Tuning a minibinder against a nuclear transport factor 2 family protein

The target, a nuclear transport factor 2 family protein from Actinomycetes: MPTSASDPTRSSAEQVAAFCAALSAGRAADAQVLLAPHVTWWVGGSVPGLSGTREGLEVCDLIENVLAASTDGCLRFTPRSWTVQGSRVALEALVEAELQTGRQYRNEYHFAFTVEQQRITSVRAYLDTEHLRETFAGQEPHTY

The starting binder, 64 residues long: MSERERLYRSAIEDLKESAEEALELLEEKYREEGLSEEEVEKKKEAYRRAKEKKIKKLEEALKQ

Two binder helices lie across a mostly helical site. The target offers nonpolar surface at A29, V33, L57 and C60, a loop carrying P37 and H38, and polar or charged groups including D30, Q32, E64 and R119. All structures and binding outcomes here are computed predictions, not laboratory measurements. Each design makes one or two substitutions in the template, meaning the best binder so far.

Design 1. E20P replaces a glutamate in the binder's first helix that has no lasting contact with the target. When you put it in, predicted affinity rises, and this becomes the template. The proline makes no lasting contact either, and prolines usually disrupt helices, so the gain is unexplained.

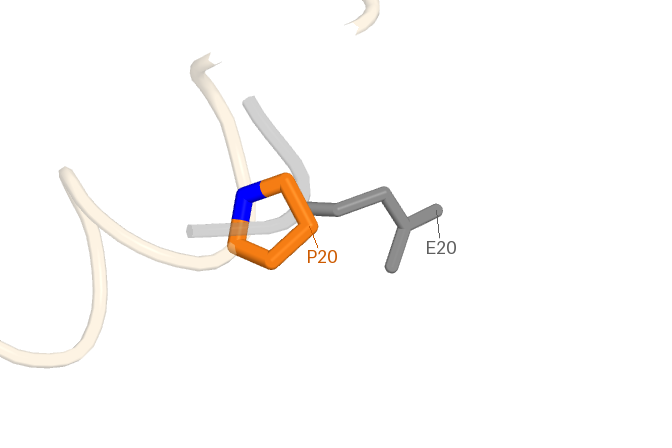
E20P, with the old side chain gray and the new one orange; target residues, blue in these close-ups, are too distant to appear. Only one of the repeated predictions is pictured each time, with dashes for its possible hydrogen bonds; the text follows the consensus of the predictions, so the two can differ.

Design 2. E3A removes a glutamate that pairs with target R10 in the starting binder but has no regular partner in the template. The likely effect is that binding gets much weaker, so the template stays. The variant cannot be placed reliably on the target, and the template's contacts do not explain why.

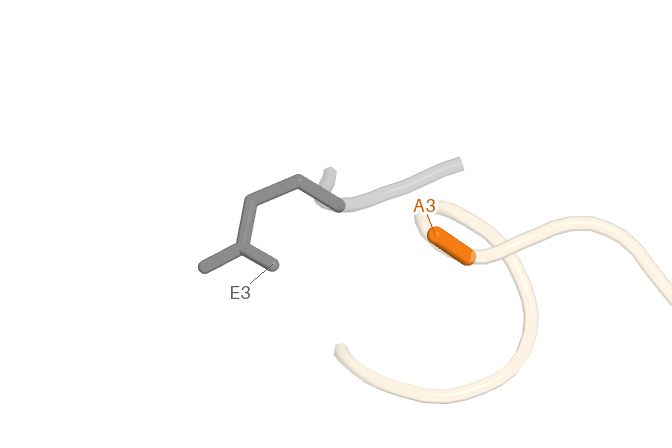
E3A, laid onto the template's pose, with no target residue near enough to draw.

Design 3. E21M+Y47R changes a glutamate that grazes target H38 and a second-helix tyrosine that rests on target L57. In this variant, predicted binding is far weaker than in the template, and the pair is dropped. No dependable bound position emerges. Putting a charge against leucine may be costly, but either substitution could be responsible.

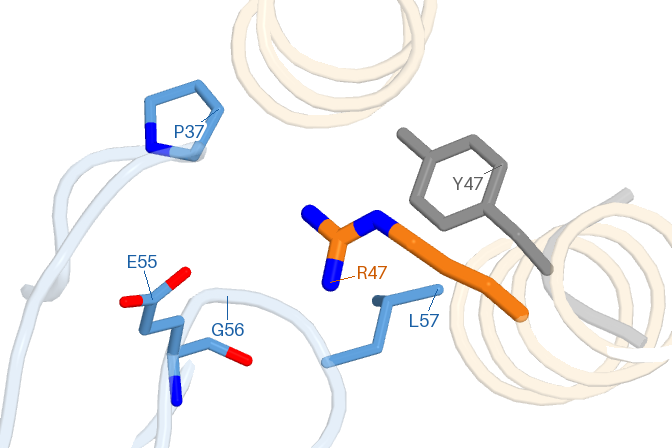
Y47R, laid onto the template's pose, with target P37, E55, G56 and L57.

Design 4. E21D+A22V alters two first-helix neighbors that both brush target H38. Once it is made, the binder is expected to grip about as tightly as the template, which stays. Neither new residue holds a contact, while binder Y8 gains packing on target D30 and binder L15 on target P37. These small changes may offset one another.

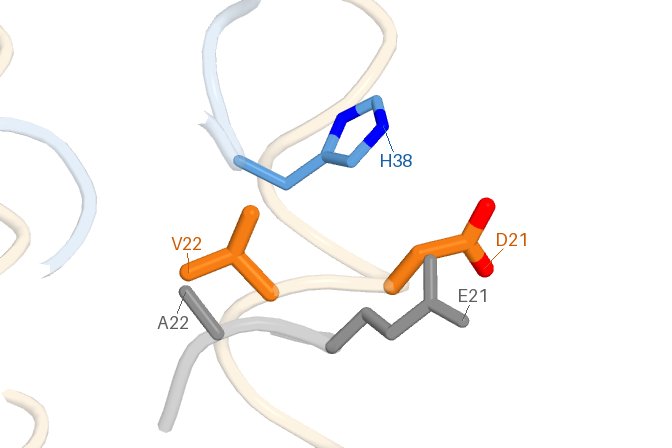
E21D+A22V beside target H38.

Design 5. L7V+K54H changes both helices. The leucine skims target V33 and R119, while the lysine lies against target Q32, L57 and C60 and hydrogen-bonds to Q32. If the pair goes ahead, the template is predicted to be outperformed, so both substitutions carry forward. V7 settles on target V33, and H54 keeps the lysine's packing but hydrogen-bonds to target D61 instead. Nearby, binder A50 meets target L57, binder K53 forms a salt bridge with target D61, and binder K57 leans on target E64. The shorter side chains may seat the helices better, though neither can be credited alone.

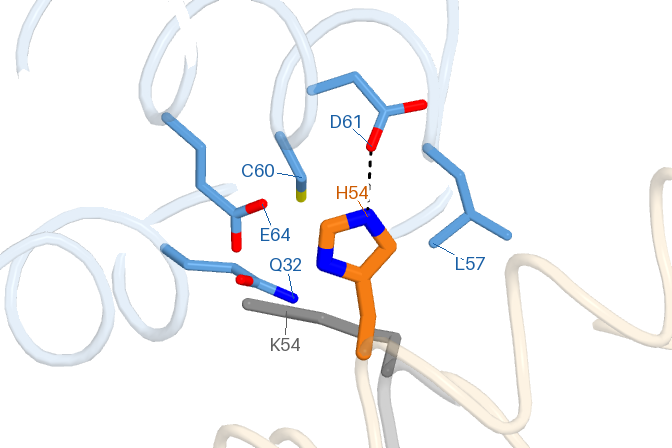
K54H among target Q32, L57, C60, D61 and E64.

Design 6. H54R replaces that histidine, with its packing and its hydrogen bond to target D61. When you put arginine there, predicted affinity holds, and the template is kept. R54 covers target L57 and C60, hydrogen-bonds to Q32 and forms salt bridges with D61 and E64. The contacts just gained by binder A50, K53 and K57 disappear, suggesting that arginine mostly takes over its neighbors' work.

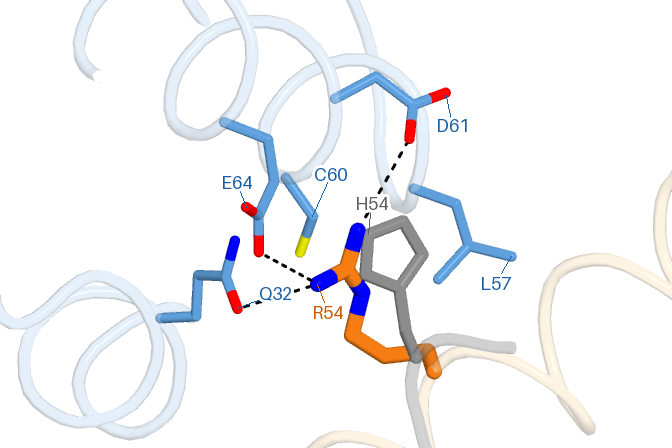
H54R among target Q32, L57, C60, D61 and E64.

Design 7. A50F enlarges a second-helix alanine that touches target L57. The predicted effect is that binding gets neither stronger nor weaker, so alanine stays. The ring reaches target L57 and D61, but binder K53 and H54 lose their bonds to D61, and binder K57 its packing on target E64. New contact seems to be traded for old.

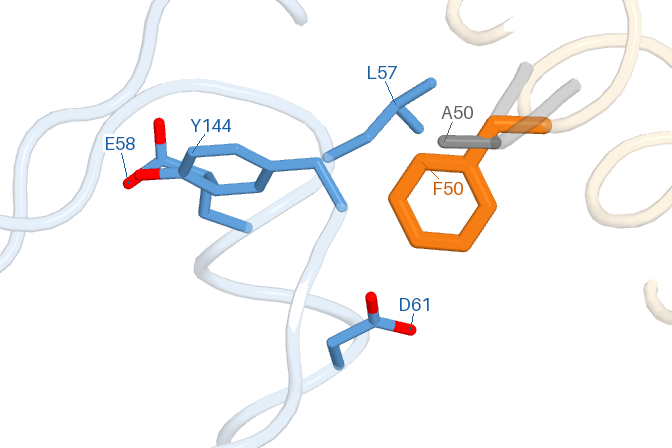
A50F with target L57, E58, D61 and Y144.

Design 8. H54L puts a nonpolar side chain where histidine meets target Q32, L57, C60 and D61. In this variant, modelled binding is far weaker than in the template, and it is discarded. Leucine only grazes Q32, L57 and C60, while binder K53 loses its salt bridge and binder K57 its packing. It probably lacks both the shape and the polar groups for this partly acidic patch.

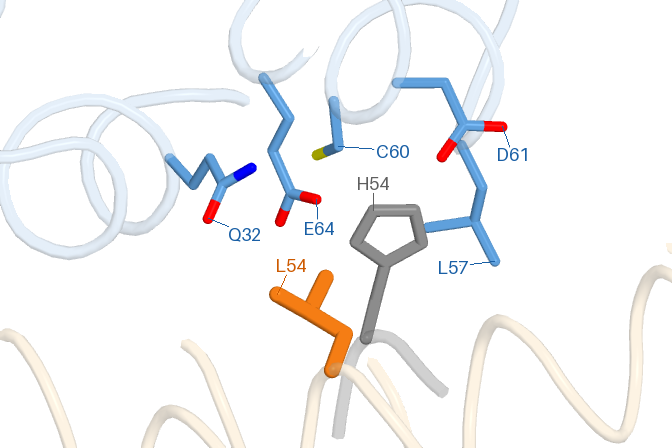
H54L among target Q32, L57, C60, D61 and E64.

Design 9. E28K reverses a first-helix charge that has no regular target partner. Once it is made, the predicted grip is about as tight as the template's, and the substitution is not kept. Lysine finds no partner either, which is presumably why the charge matters so little.

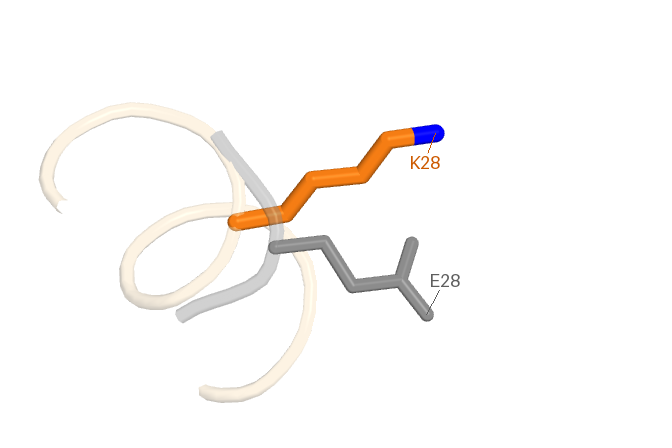
E28K, with no target residue near enough to draw.

Design 10. D14H+Y47W replaces an aspartate that sits on target P37 and pairs with target R119, along with the tyrosine on target L57. If it goes ahead, the template is expected to remain the better binder. H14 and W47 keep the packing, but the R119 salt bridge goes, as do binder A50's contact with target L57 and the bonds from binder K53 and H54 to target D61. The lost charge pair is a plausible cause, though the bulkier tryptophan may contribute.

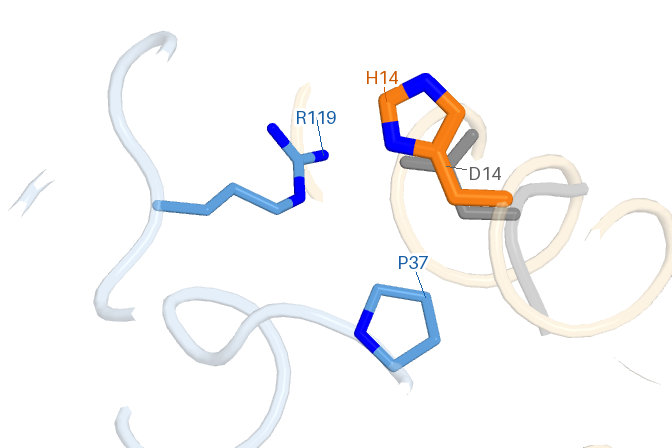
D14H with target P37 and R119.

Design 11. K51E swaps a second-helix lysine lying against target L57 for glutamate. When you put it in, predicted affinity falls sharply, so lysine stays. The binder shifts, E51 just reaches target R76, and binder A50 and K53 lose their contacts. An extra negative charge may be unwelcome on a helix facing target D61 and E64.

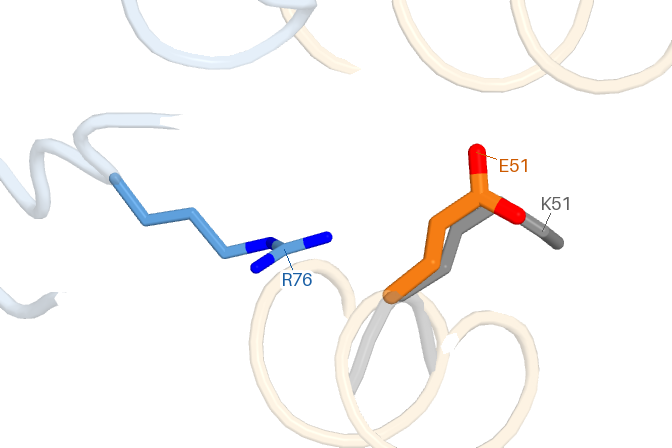
K51E with target R76, the old binder laid onto the new pose.

Design 12. Y8L replaces a first-helix tyrosine that covers target A29 and V33 and hydrogen-bonds to both the backbone and side chain of target D30. The expected effect is much weaker binding, and the template stands. Leucine hardly reaches A29 and V33 and cannot make those bonds. Binder L25 picks up target H38, but binder S10 loses target R119 and binder L58 loses target V33. Tyrosine's ring and hydroxyl together appear to anchor the interface.

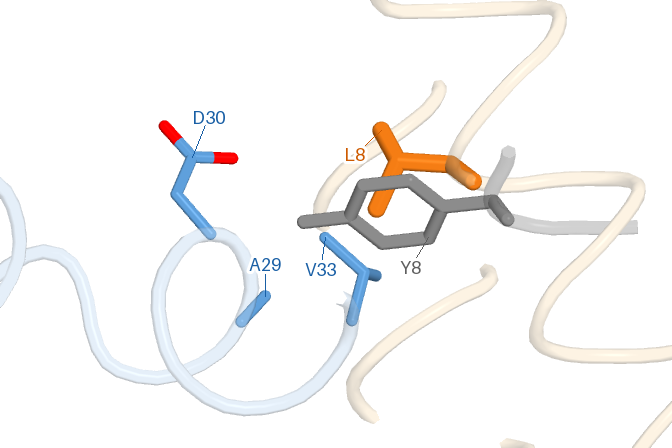
Y8L with target A29, D30 and V33.

Design 13. D14E lengthens the acidic side chain that meets target P37 and R119. In this variant, predicted binding is about as strong as in the template, which is retained. Glutamate preserves both the packing and the salt bridge, suggesting that exact length matters little here.

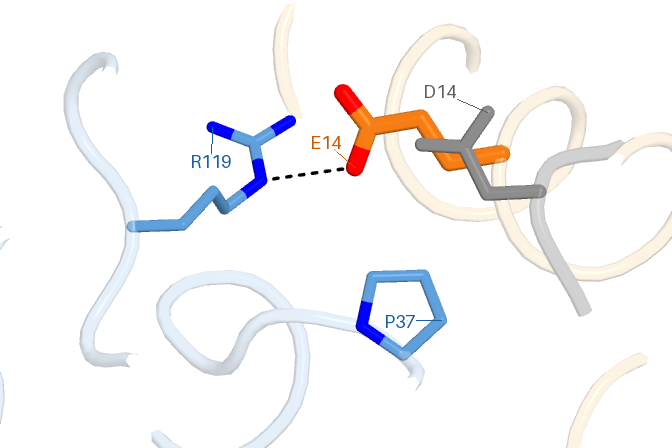
D14E with target P37 and R119.

Design 14. R4E reverses the charge of a first-helix arginine that pairs with target D30 while sitting near the positive target R27. Once it is made, the binder is predicted to grip far more loosely, so arginine stays. The binder adopts a different pose, with E4 against target W82. Turning attraction to D30 into repulsion probably outweighs any relief near R27.

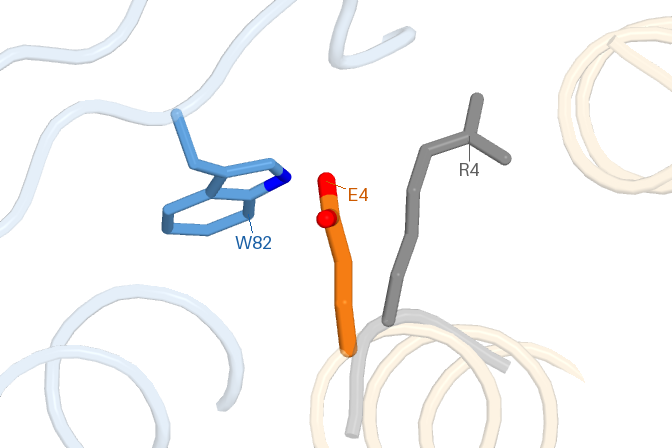
R4E with target W82, the old binder laid onto the new pose.

Design 15. A11Q+Y47M changes the alanine against target V33 and the tyrosine against target L57. If it goes ahead, the template is predicted to remain the better binder by far. The variant has no reliable placement on the target. Glutamine may be too large and polar for the space beside V33, but its effect cannot be separated from losing the tyrosine.

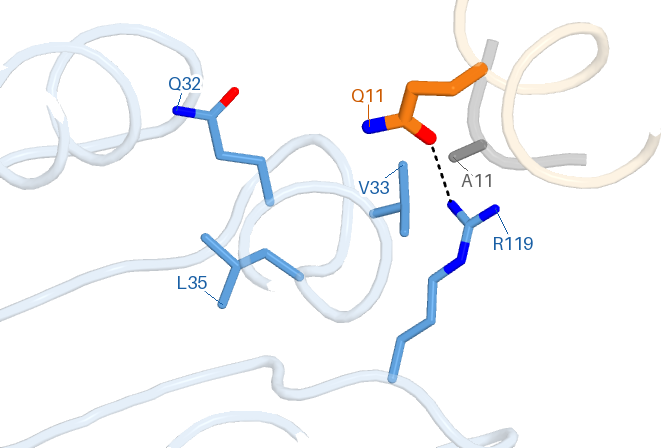
A11Q with target Q32, V33, L35 and R119.

Design 16. A22M extends a first-helix alanine that has no lasting target contact in the template. When you put it in, predicted affinity rises, making this the new template. Methionine lies against target H38, and its long, flexible side chain probably helps by spanning a gap that alanine and valine leave open. The gain comes even though binder A50 lets go of target L57, and binder K53 and H54 lose their bonds to target D61.

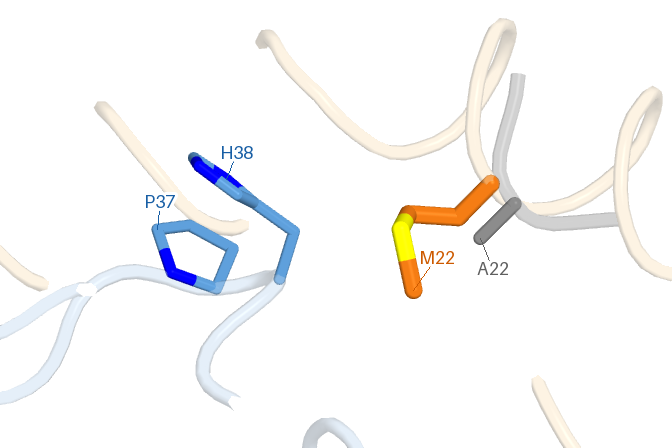
A22M with target P37 and H38.

Design 17. S18M enlarges a serine one helical turn away, which rests on target P37. The computed effect is that binding gets weaker, so serine stays. Methionine touches the same proline and gains no partner. Crowding is possible, but the contacts do not settle the cause.

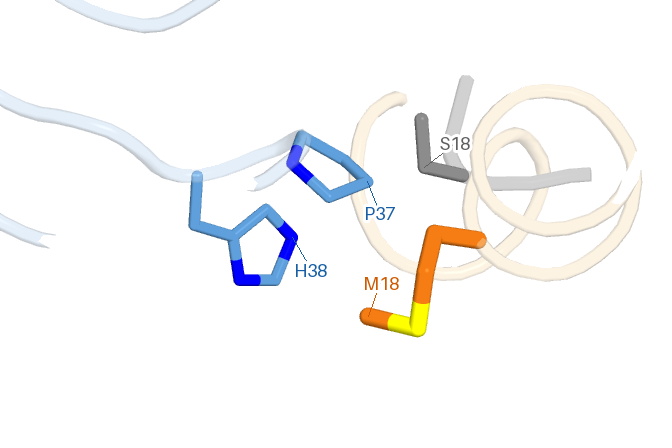
S18M with target P37 and H38.

Design 18. H54W puts a larger ring where histidine lies on target Q32, L57 and C60. In this variant, predicted binding is weaker than in the template, and it is set aside. Tryptophan keeps that packing, reaches target E64 and hydrogen-bonds to target D61. Binder A50 regains target L57 and binder K53 pairs with both acids, but binder L15 leaves target P37. The added contacts do not explain the decline; perhaps the bulk disturbs how the first helix sits.

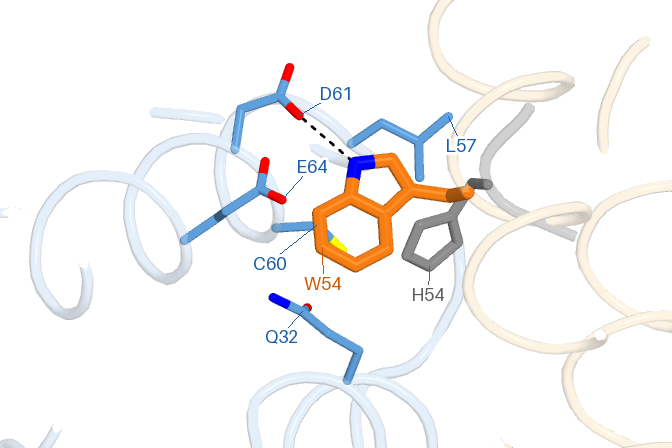
H54W among target Q32, L57, C60, D61 and E64.

The best binder overall is design 16, which carries L7V+E20P+A22M+K54H and is predicted to bind far better than the start.

Its sequence: MSERERVYRSAIEDLKESAPEMLELLEEKYREEGLSEEEVEKKKEAYRRAKEKHIKKLEEALKQ

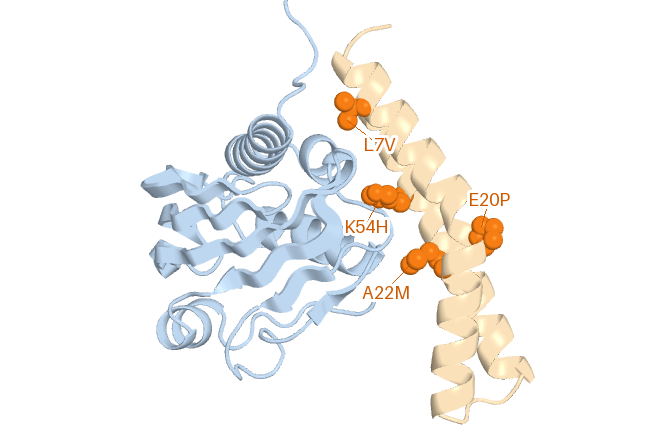
The final complex, with the target pale blue, the binder pale orange and side chains that differ from the start as orange spheres.

So what does this target want? On the binder's first helix, the predictions favor a positive R4 and a hydrogen-bonding, aromatic Y8 at target D30, with compact, nonpolar V7 and A11 against target V33. Target R119 is met by binder S10 and an acid at position 14, where aspartate and glutamate both serve. Along the target loop, binder L15 and a small S18 cover P37, while a long, nonpolar M22 reaches H38.

On the second helix, the favored design keeps Y47 on target L57, K57 paired with target E64, and L58 on target A29 and V33. Binder position 54 does best with histidine or arginine, which combine packing with polar groups.

The predictions argue against glutamate at binder positions 4 and 51, leucine at 8 and 54, methionine at 18 and tryptophan at 54. They also prefer E3 to alanine and P20 to glutamate for reasons the contacts do not reveal, so a binder residue with no target partner is not automatically free to change.